A binder for a phenylalanine among charges

On one loop of this target, a phenylalanine sits between an aspartate and a lysine, a greasy ring in a strongly charged stretch. A binder here has to offer something to both characters. The target is a histidine kinase from Noviherbaspirillum, possibly only one domain of it, and the binder is a small helical protein of 67 residues. Nothing here was measured at the bench: the structures and the outcomes are all computed.

Target: MFRHFGAMFALLIALGSFPAHAQQRATAQEAVALVKKAAAHIQKVGLDAALKDFNNNKGQFVDRDLYIVVLDMSGRNLAHGANARIVGKDLIDFKDADGKLFIKEELQLAKTNGSGWVDFKFVNPTNQKIEKKAQYLERVGEVVVMSGIYKE
Starting binder: MSFEEYYRELMKKASPEERRVLRRIWRVYERARRRHPSGGVVNYVWFLLQMNPSEAEKEVEELEAEL

The two are predicted to dock like this:
Amino acid sequence: MFRHFGAMFALLIALGSFPAHAQQRATAQEAVALVKKAAAHIQKVGLDAALKDFNNNKGQFVDRDLYIVVLDMSGRNLAHGANARIVGKDLIDFKDADGKLFIKEELQLAKTNGSGWVDFKFVNPTNQKIEKKAQYLERVGEVVVMSGIYKE
Amino acid sequence: MSFEEYYRELMKKASPEERRVLRRIWRVYERARRRHPSGGVVNYVWFLLQMNPSEAEKEVEELEAEL
């Protein structure tokens, strides 16, 4: 009697294979949003309390490959969401994989523009690869708040 | 390139004393990675690989004691 039931069955196969969260890399918009959230948090709770929250690698300021980094204007690390052992280290002469002094570039951009993007090559803690990274930063008083995305 | 490939390029250019320290840094990194595979220890180790050898060894000893 009806020879044409095959078309309805084919549509069901496409729905069964989606992962729960397909997006594994943060976007530039998400990095900007996280930095603005962190800047607002500093204003709300004060710098010292905010730094503790940024250093919590399981807290609200870590999301997939996003984390917060805070520097003072001399290049000393005040917070690092990927690994708190970096806190207190002087990073001013820190180099990327190509020898780029990207911390100096970040501080200069913060001084001249108050916000913006810096590109460099850095290790991605989620996969242990050296990847291109674009870092968004905003100056907040006497600190620089930043987060970035890995572009491969 | 992988972080391991970057480490091996550093080893090729290192003096004998630097190679000893770099190898010790790499061994503690591998141990930390196995114990805490989702952690950001690689970001800290990237910093250690840029330190002078004597300063790096002090940091490595502290990390070894935690493992």
């Amino acid at each position: 009697m009806f020879r044409h039931f095959g078309a309805m069955f084919a549509l069901l196969i496409a729905l069964g294979s989606f992962p729960a969260h397909a997006q594994q890399r943060a976007t530039a918009q998400e990095a900007v949003a996280l930095v603005k959230k962190a800047a607002a948090h500093i204003q709300k709770v004060g710098l010292d309390a905010a730094l503790k929250d940024f250093n919590n690698n399981k807290g609200q300021f870590v999301d997939r490959d996003l984390y917060i980094v805070v520097l003072d204007m001399s290049g000393r690390n005040l917070a690092h969401g990927a690994n708190a052992r970096i806190v207190g280290k002087d990073l001013i002469d820190f180099k990327d994989a190509d020898g780029k002094l990207f911390i100096k570039e970040e501080l200069q951009l913060a001084k001249t523009n108050g916000s913006g993007w810096v590109d460099f090559k850095f290790v991605n803690p989620t996969n242990q690869k050296i990847e291109k990274k674009a870092q968004y930063l905003e100056r907040v008083g006497e600190v620089v708040v930043m987060s970035g995305i890995y572009k491969e | 390139m992988s972080f391991e490939e970057y480490y091996r390029e550093l080893m090729k250019k290192a003096s004998p004393e630097e190679r000893r320290v770099l190898r010790r840094i790499w061994r503690v990194y591998e141990r930390a990675r196995r114990r805490h595979p989702s952690g950001g220890v690689v970001n800290y180790v990237w910093f250690l690989l840029q330190m002078n050898p004597s300063e790096a060894e002090k940091e490595v000893e502290e990390l070894e004691a935690e493992l």

That phenylalanine is F94, flanked by D93 and K95. Nearby lie the target's R85, I86 and K89, and strands carrying V123, Q128 and I130. In the starting model, the binder's helix 3 covers much of this surface, with W46 and F47 both against F94. Helix 4 adds E59, paired with K89, and E66, paired with R85. Each variant below is compared with the template, the best design so far by predicted binding.

The first variant combined L10K, V42I and E66A. L10 on helix 1 had no steady target contact, V42 on helix 3 packed against V123, P125 and Q128, and E66 held its salt bridge to R85. This variant scores far below the template, which stayed unchanged. I42 kept only Q128, A66 hardly met R85, and the binder shifted, costing F3 its contacts with V123 and Q128. Losing the negative charge opposite R85 may have hurt, though the three substitutions were not separated.

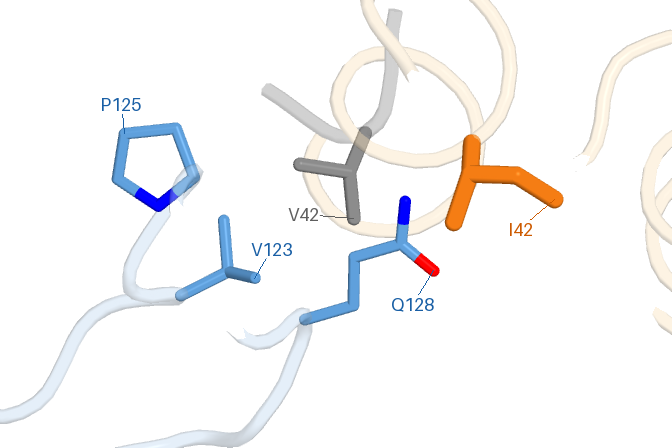
V42I near the target's V123, P125 and Q128, with the old side chain in gray, the new one in orange and target residues in blue. Each close-up shows one of several predicted models, with close polar atoms joined by dashes; a bond that most other predictions lack is treated as absent in the text.

Next came W46F with E62R. W46, on helix 3, lay against F94, D96, A97, F122, V123 and I130 and hydrogen-bonded to the backbone of K95; E62, on helix 4, was only marginally near R85. The pair scores above the template and replaced it. F46 settled on V123, Q128 and I130, while R62 ended up close to K89, a like charge. A smaller aromatic ring may suit this patch, but the pair leaves the credit undivided.

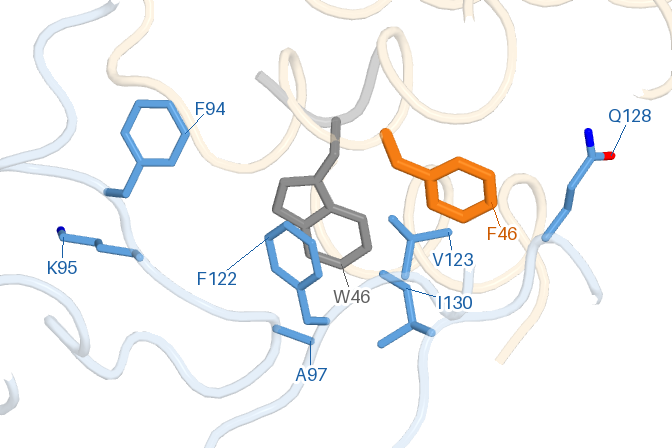
W46F with the target's F94, K95, A97, F122, V123, Q128 and I130.

G39R was tried alone, at a helix 3 glycine that made only slight contact with Q128. The result scores below the template, so G39 stayed. R39 did hydrogen-bond to the backbone of T126, and E59 regained a salt bridge with K89. However, P37 lost a backbone hydrogen bond to Q128 and V41 lost its packing on R85. The bulk of arginine may have disturbed those neighbors.

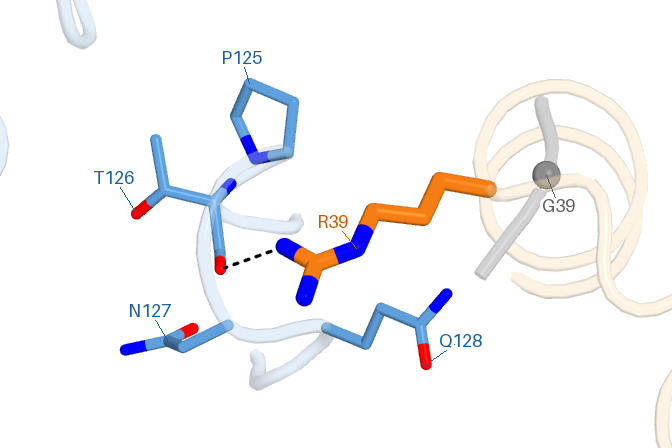
G39R beside the target's P125, T126, N127 and Q128.

M1V, V42N and F46L followed together. M1 shared a backbone-to-backbone hydrogen bond with I130, V42 packed on Q128, and F46 covered V123, Q128 and I130. Far below the template is where this one scores, and none of the three was kept. V1 kept the backbone bond and N42 gained a hydrogen bond to Q128, but L46 no longer reached I130. Loss of the aromatic ring at 46 is one plausible cause within the bundle.

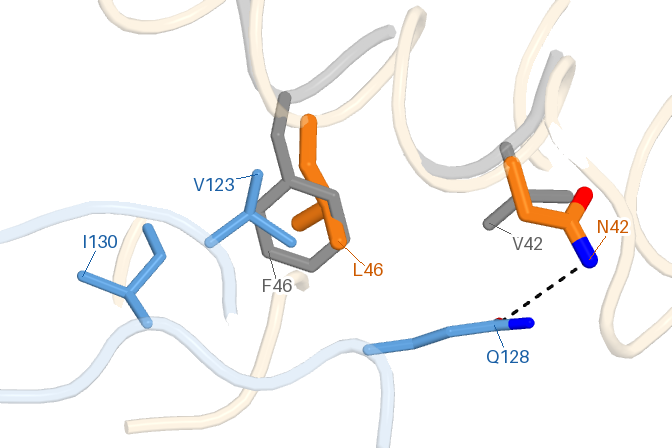
F46L and V42N with the target's V123, Q128 and I130.

Another variant carried Y6H, N52E and R62E. Y6 on helix 1 packed on A97 and I130, N52 sat in a loop with little hold on D93, and R62 was the arginine near K89. Together they score below the template and were dropped. H6 kept both of Y6's contacts, E52 formed a salt bridge with K95, and E59 formed one with K89. On paper that looks like a gain in charge pairing, so the contacts do not explain the drop.

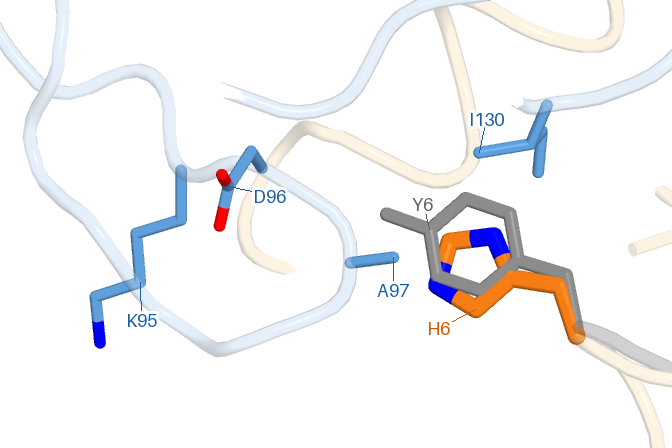
Y6H with the target's K95, D96, A97 and I130.

V42Y and F47L changed two neighbors on helix 3. V42 rested on Q128; F47 lay on I86, F94 and F122. The template held its place, because this variant scores far below it. Y42 still packed on Q128, whereas L47 kept I86 and F94 but lost F122. Leucine is smaller and lacks a ring, which may have weakened the fit, though Y42 could share the blame.

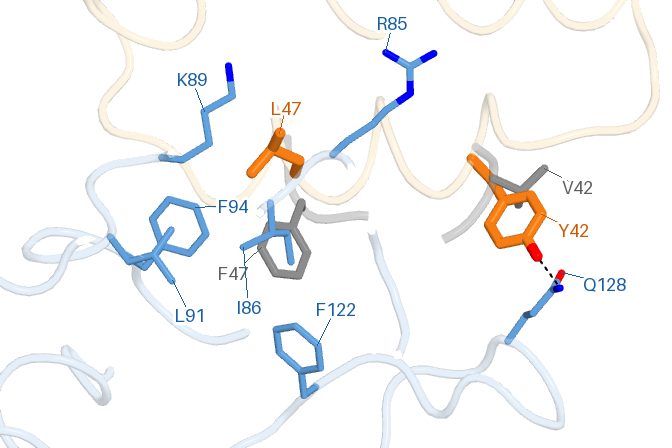
F47L and V42Y with the target's R85, I86, K89, L91, F94, F122 and Q128.

E55D was a single substitution on helix 4, shortening an acidic side chain that had no steady target contact. It scores below the template, and E55 was retained. D55 made no steady contact either, and the only listed change was N43 now packing on P125. Nothing at the interface accounts for the loss.

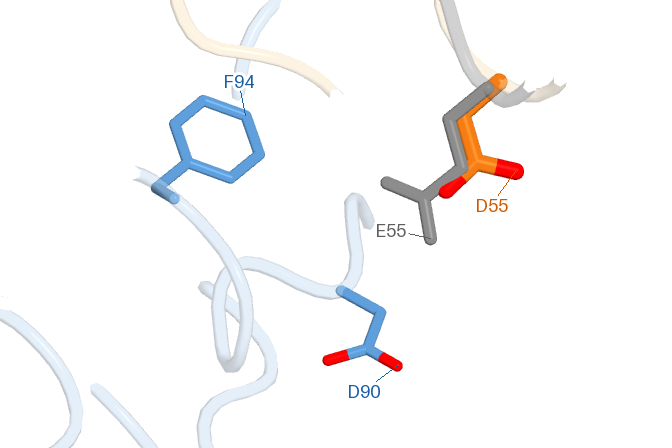
E55D, with the target's D90 and F94 drawn.

V42L and F47M revisited the same two helix 3 positions, starting again from V42 on Q128 and F47 on I86, F94 and F122. This variant scores level with the template, which was not replaced. L42 stayed on Q128. M47 gave up F94 but packed on N83, I86, F122 and V123. Methionine is long, flexible and hydrophobic, which may be how it made up for the missing ring.

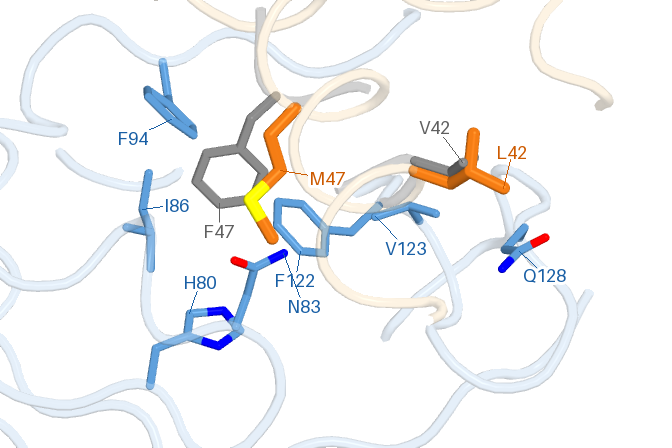
F47M and V42L with the target's H80, N83, I86, F94, F122, V123 and Q128.

Y6L, V41E and R62E were then combined. Y6 packed on A97 and I130, V41 on helix 3 packed on R85, and R62 was again the arginine near K89. The outcome was a score far below the template, and all three were discarded. L6 kept Y6's contacts, but E41 made only faint contact with R85 and formed no salt bridge. Trading a hydrophobic contact for an unpaired charge may have contributed.

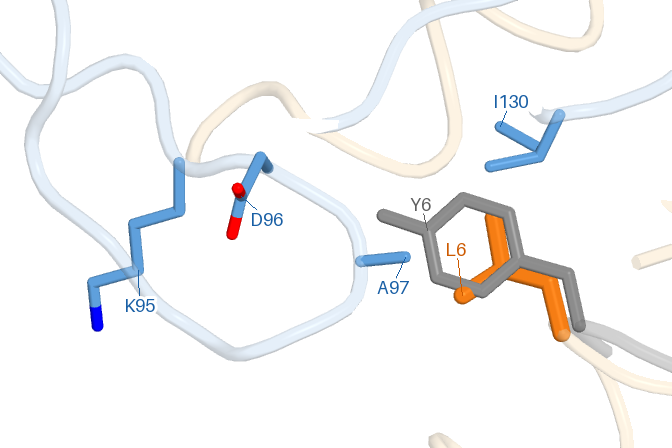
Y6L with the target's K95, D96, A97 and I130.

G39N, N43L and Y44F altered three helix 3 positions at once. G39 and N43 made only light contacts around Q128 and P125, while Y44 packed on R85 and I86. Scoring above the template, the trio became part of it. N39 packed on P125, L43 on A82, N83, F122 and P125, and F44 on R85 and K89. The binder also shifted, bringing F3 back onto V123 and Q128. A hydrophobic leucine in place of asparagine probably suits F122 and P125, but the gain belongs to the set.

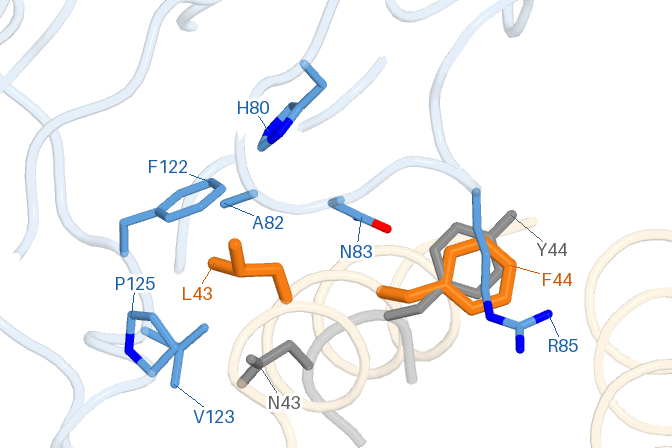
N43L and Y44F with the target's H80, A82, N83, R85, F122, V123 and P125.

Q50G removed a whole side chain near the end of helix 3, where Q50 packed on K95. The variant scores about the same as the template, and Q50 remained for now. G50 made a backbone-to-backbone hydrogen bond with K95, while F3 again lost V123 and Q128. Those changes may roughly cancel.

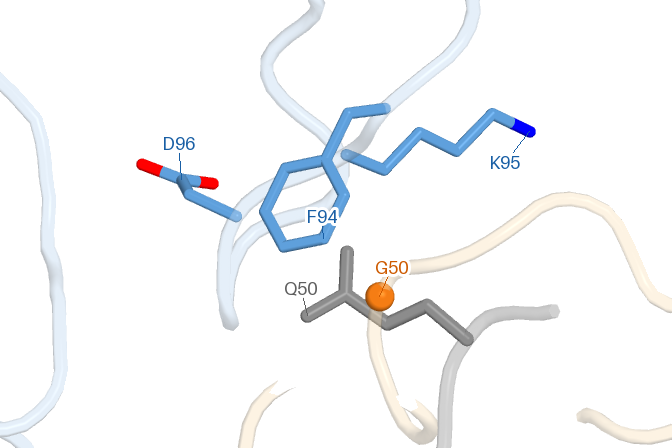
Q50G with the target's F94, K95 and D96.

S2T, F44D and F46I came as a group. S2 only grazed the strand around Q128 to I130, F44 packed on R85 and K89, and F46 covered D96, A97, F122, V123 and I130. Its score falls far below the template's, so the phenylalanines stayed. D44 gained a salt bridge with R85 and a hydrogen bond to N83, yet I46 held only V123 and Q128. As with the earlier leucine, losing the ring at 46 may have cost more than the new polar contacts returned.

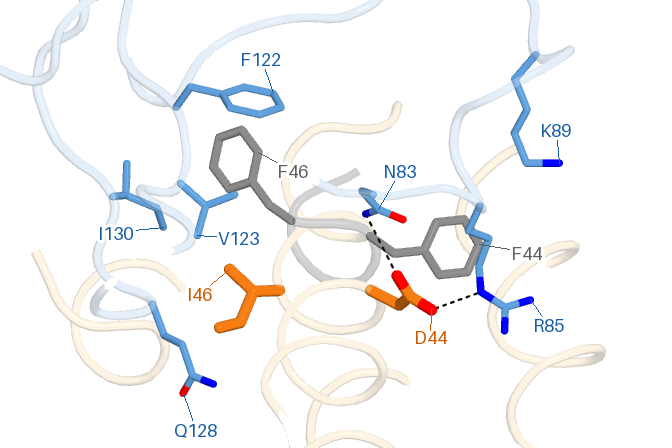
F46I and F44D with the target's N83, R85, K89, F122, V123, Q128 and I130.

Y29R, L43K and E66R all introduced positive charge. Y29 on helix 2 was barely in touch with Q128, L43 packed on A82, N83, F122 and P125, and E66 held its salt bridge to R85. Below the template once more, this variant was set aside. R29 found no steady contact, K43 kept only Q128, and R66 sat near R85. Like charges repel, so E66R is a reasonable suspect, but L43K also gave up hydrophobic packing.

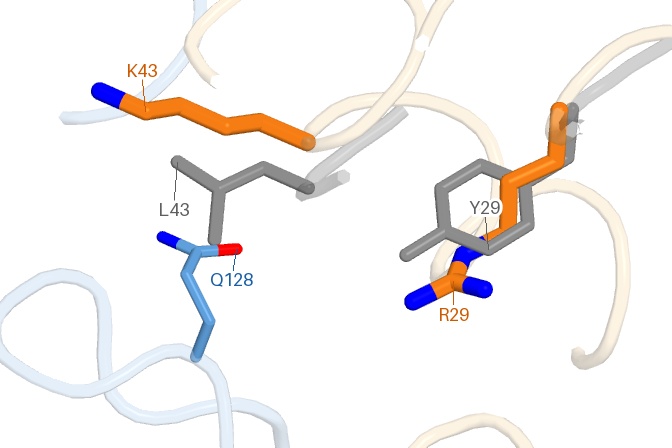
L43K and Y29R near the target's Q128, with the old binder laid onto the new pose.

M51L was made alone, in the loop after helix 3, where M51 packed on F94. It scores above the template, and L51 was carried forward. Oddly, L51 had no steady target contact in this model. G40 gained a backbone-to-backbone hydrogen bond with A82, and L63 packed on R85. Those gains are elsewhere, so the contacts give no direct reason for the improvement.

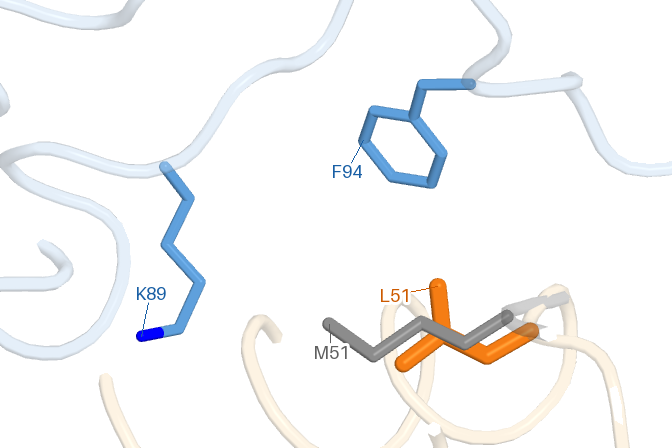
M51L with the target's K89 and F94.

V42I returned, now with Q50G and N52P. V42 packed on V123, P125 and Q128, Q50 on F94, and N52 touched nothing steadily. This combination scores above the template and took its place. I42 kept only Q128, G50 again bonded backbone to backbone with K95, and P52 packed on D93. N39 now hydrogen-bonded to Q128 and to the backbone of P125, while F3 lost its contacts. Proline's rigidity may steady the loop, though no variant isolates it.

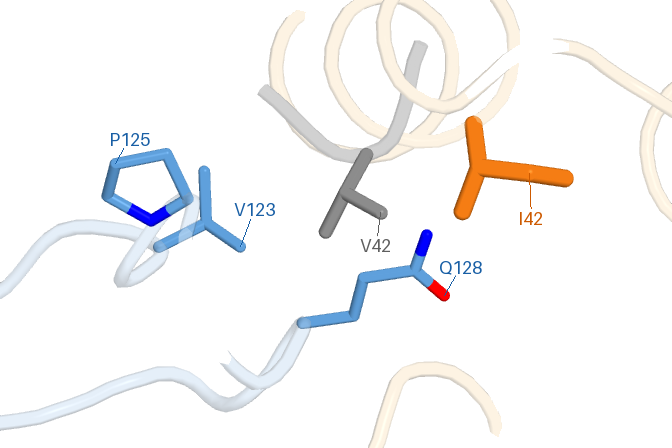
V42I with the target's V123, P125 and Q128.

R20E reversed a charge on helix 2, at a residue with no steady target contact. It scores level with the template, which therefore kept R20. E20 touched nothing either, which fits a position away from the interface.

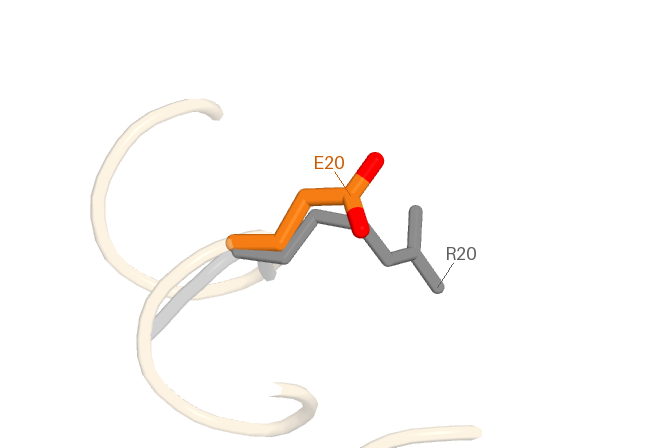
R20E, with no target residue close enough to be drawn.

The best design overall is therefore the one that took in V42I, Q50G and N52P, and it scores far above the starting binder.

Final binder: MSFEEYYRELMKKASPEERRVLRRIWRVYERARRRHPSNGVILFVFFLLGLPPSEAEKEVERLEAEL

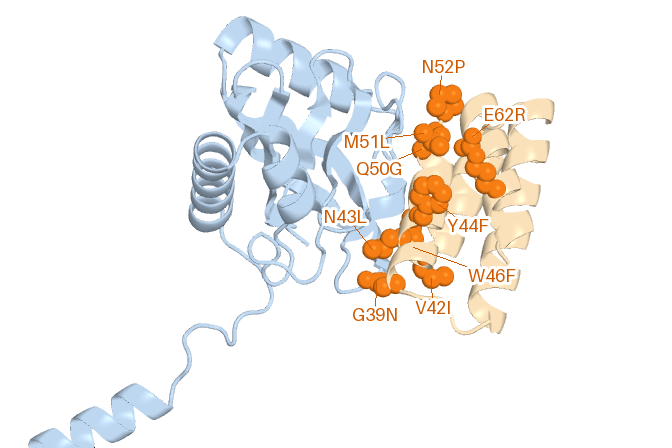
The whole final complex, with the target in pale blue, the binder in pale orange and the side chains that differ from the start as orange spheres.

What this target wants, according to the predictions, is a hydrophobic helix 3 with charges placed around it. Position 46 favors an aromatic: phenylalanine was carried forward, while leucine and isoleucine each appeared in variants that fell far behind. Position 47 also favors a large hydrophobic residue against I86 and F94; methionine held level in a pair. Leucine at 43 and phenylalanine at 44 look suitable, and lysine and aspartate there came with losses. Position 42 is less clear, since isoleucine appeared in both a poor variant and a good one.

Around that core, E66 faces R85 and E59 faces K89. Replacing E66 with alanine or arginine accompanied losses, so an acid there seems worth keeping; E59 was never tested. Asparagine at 39 looks better placed than bulky arginine. Glycine at 50 is at least tolerated, leucine at 51 helped on its own, and proline at 52 was part of a gain. The predictions also warn against trusting charge pairs alone: several variants gained a salt bridge and still lost ground.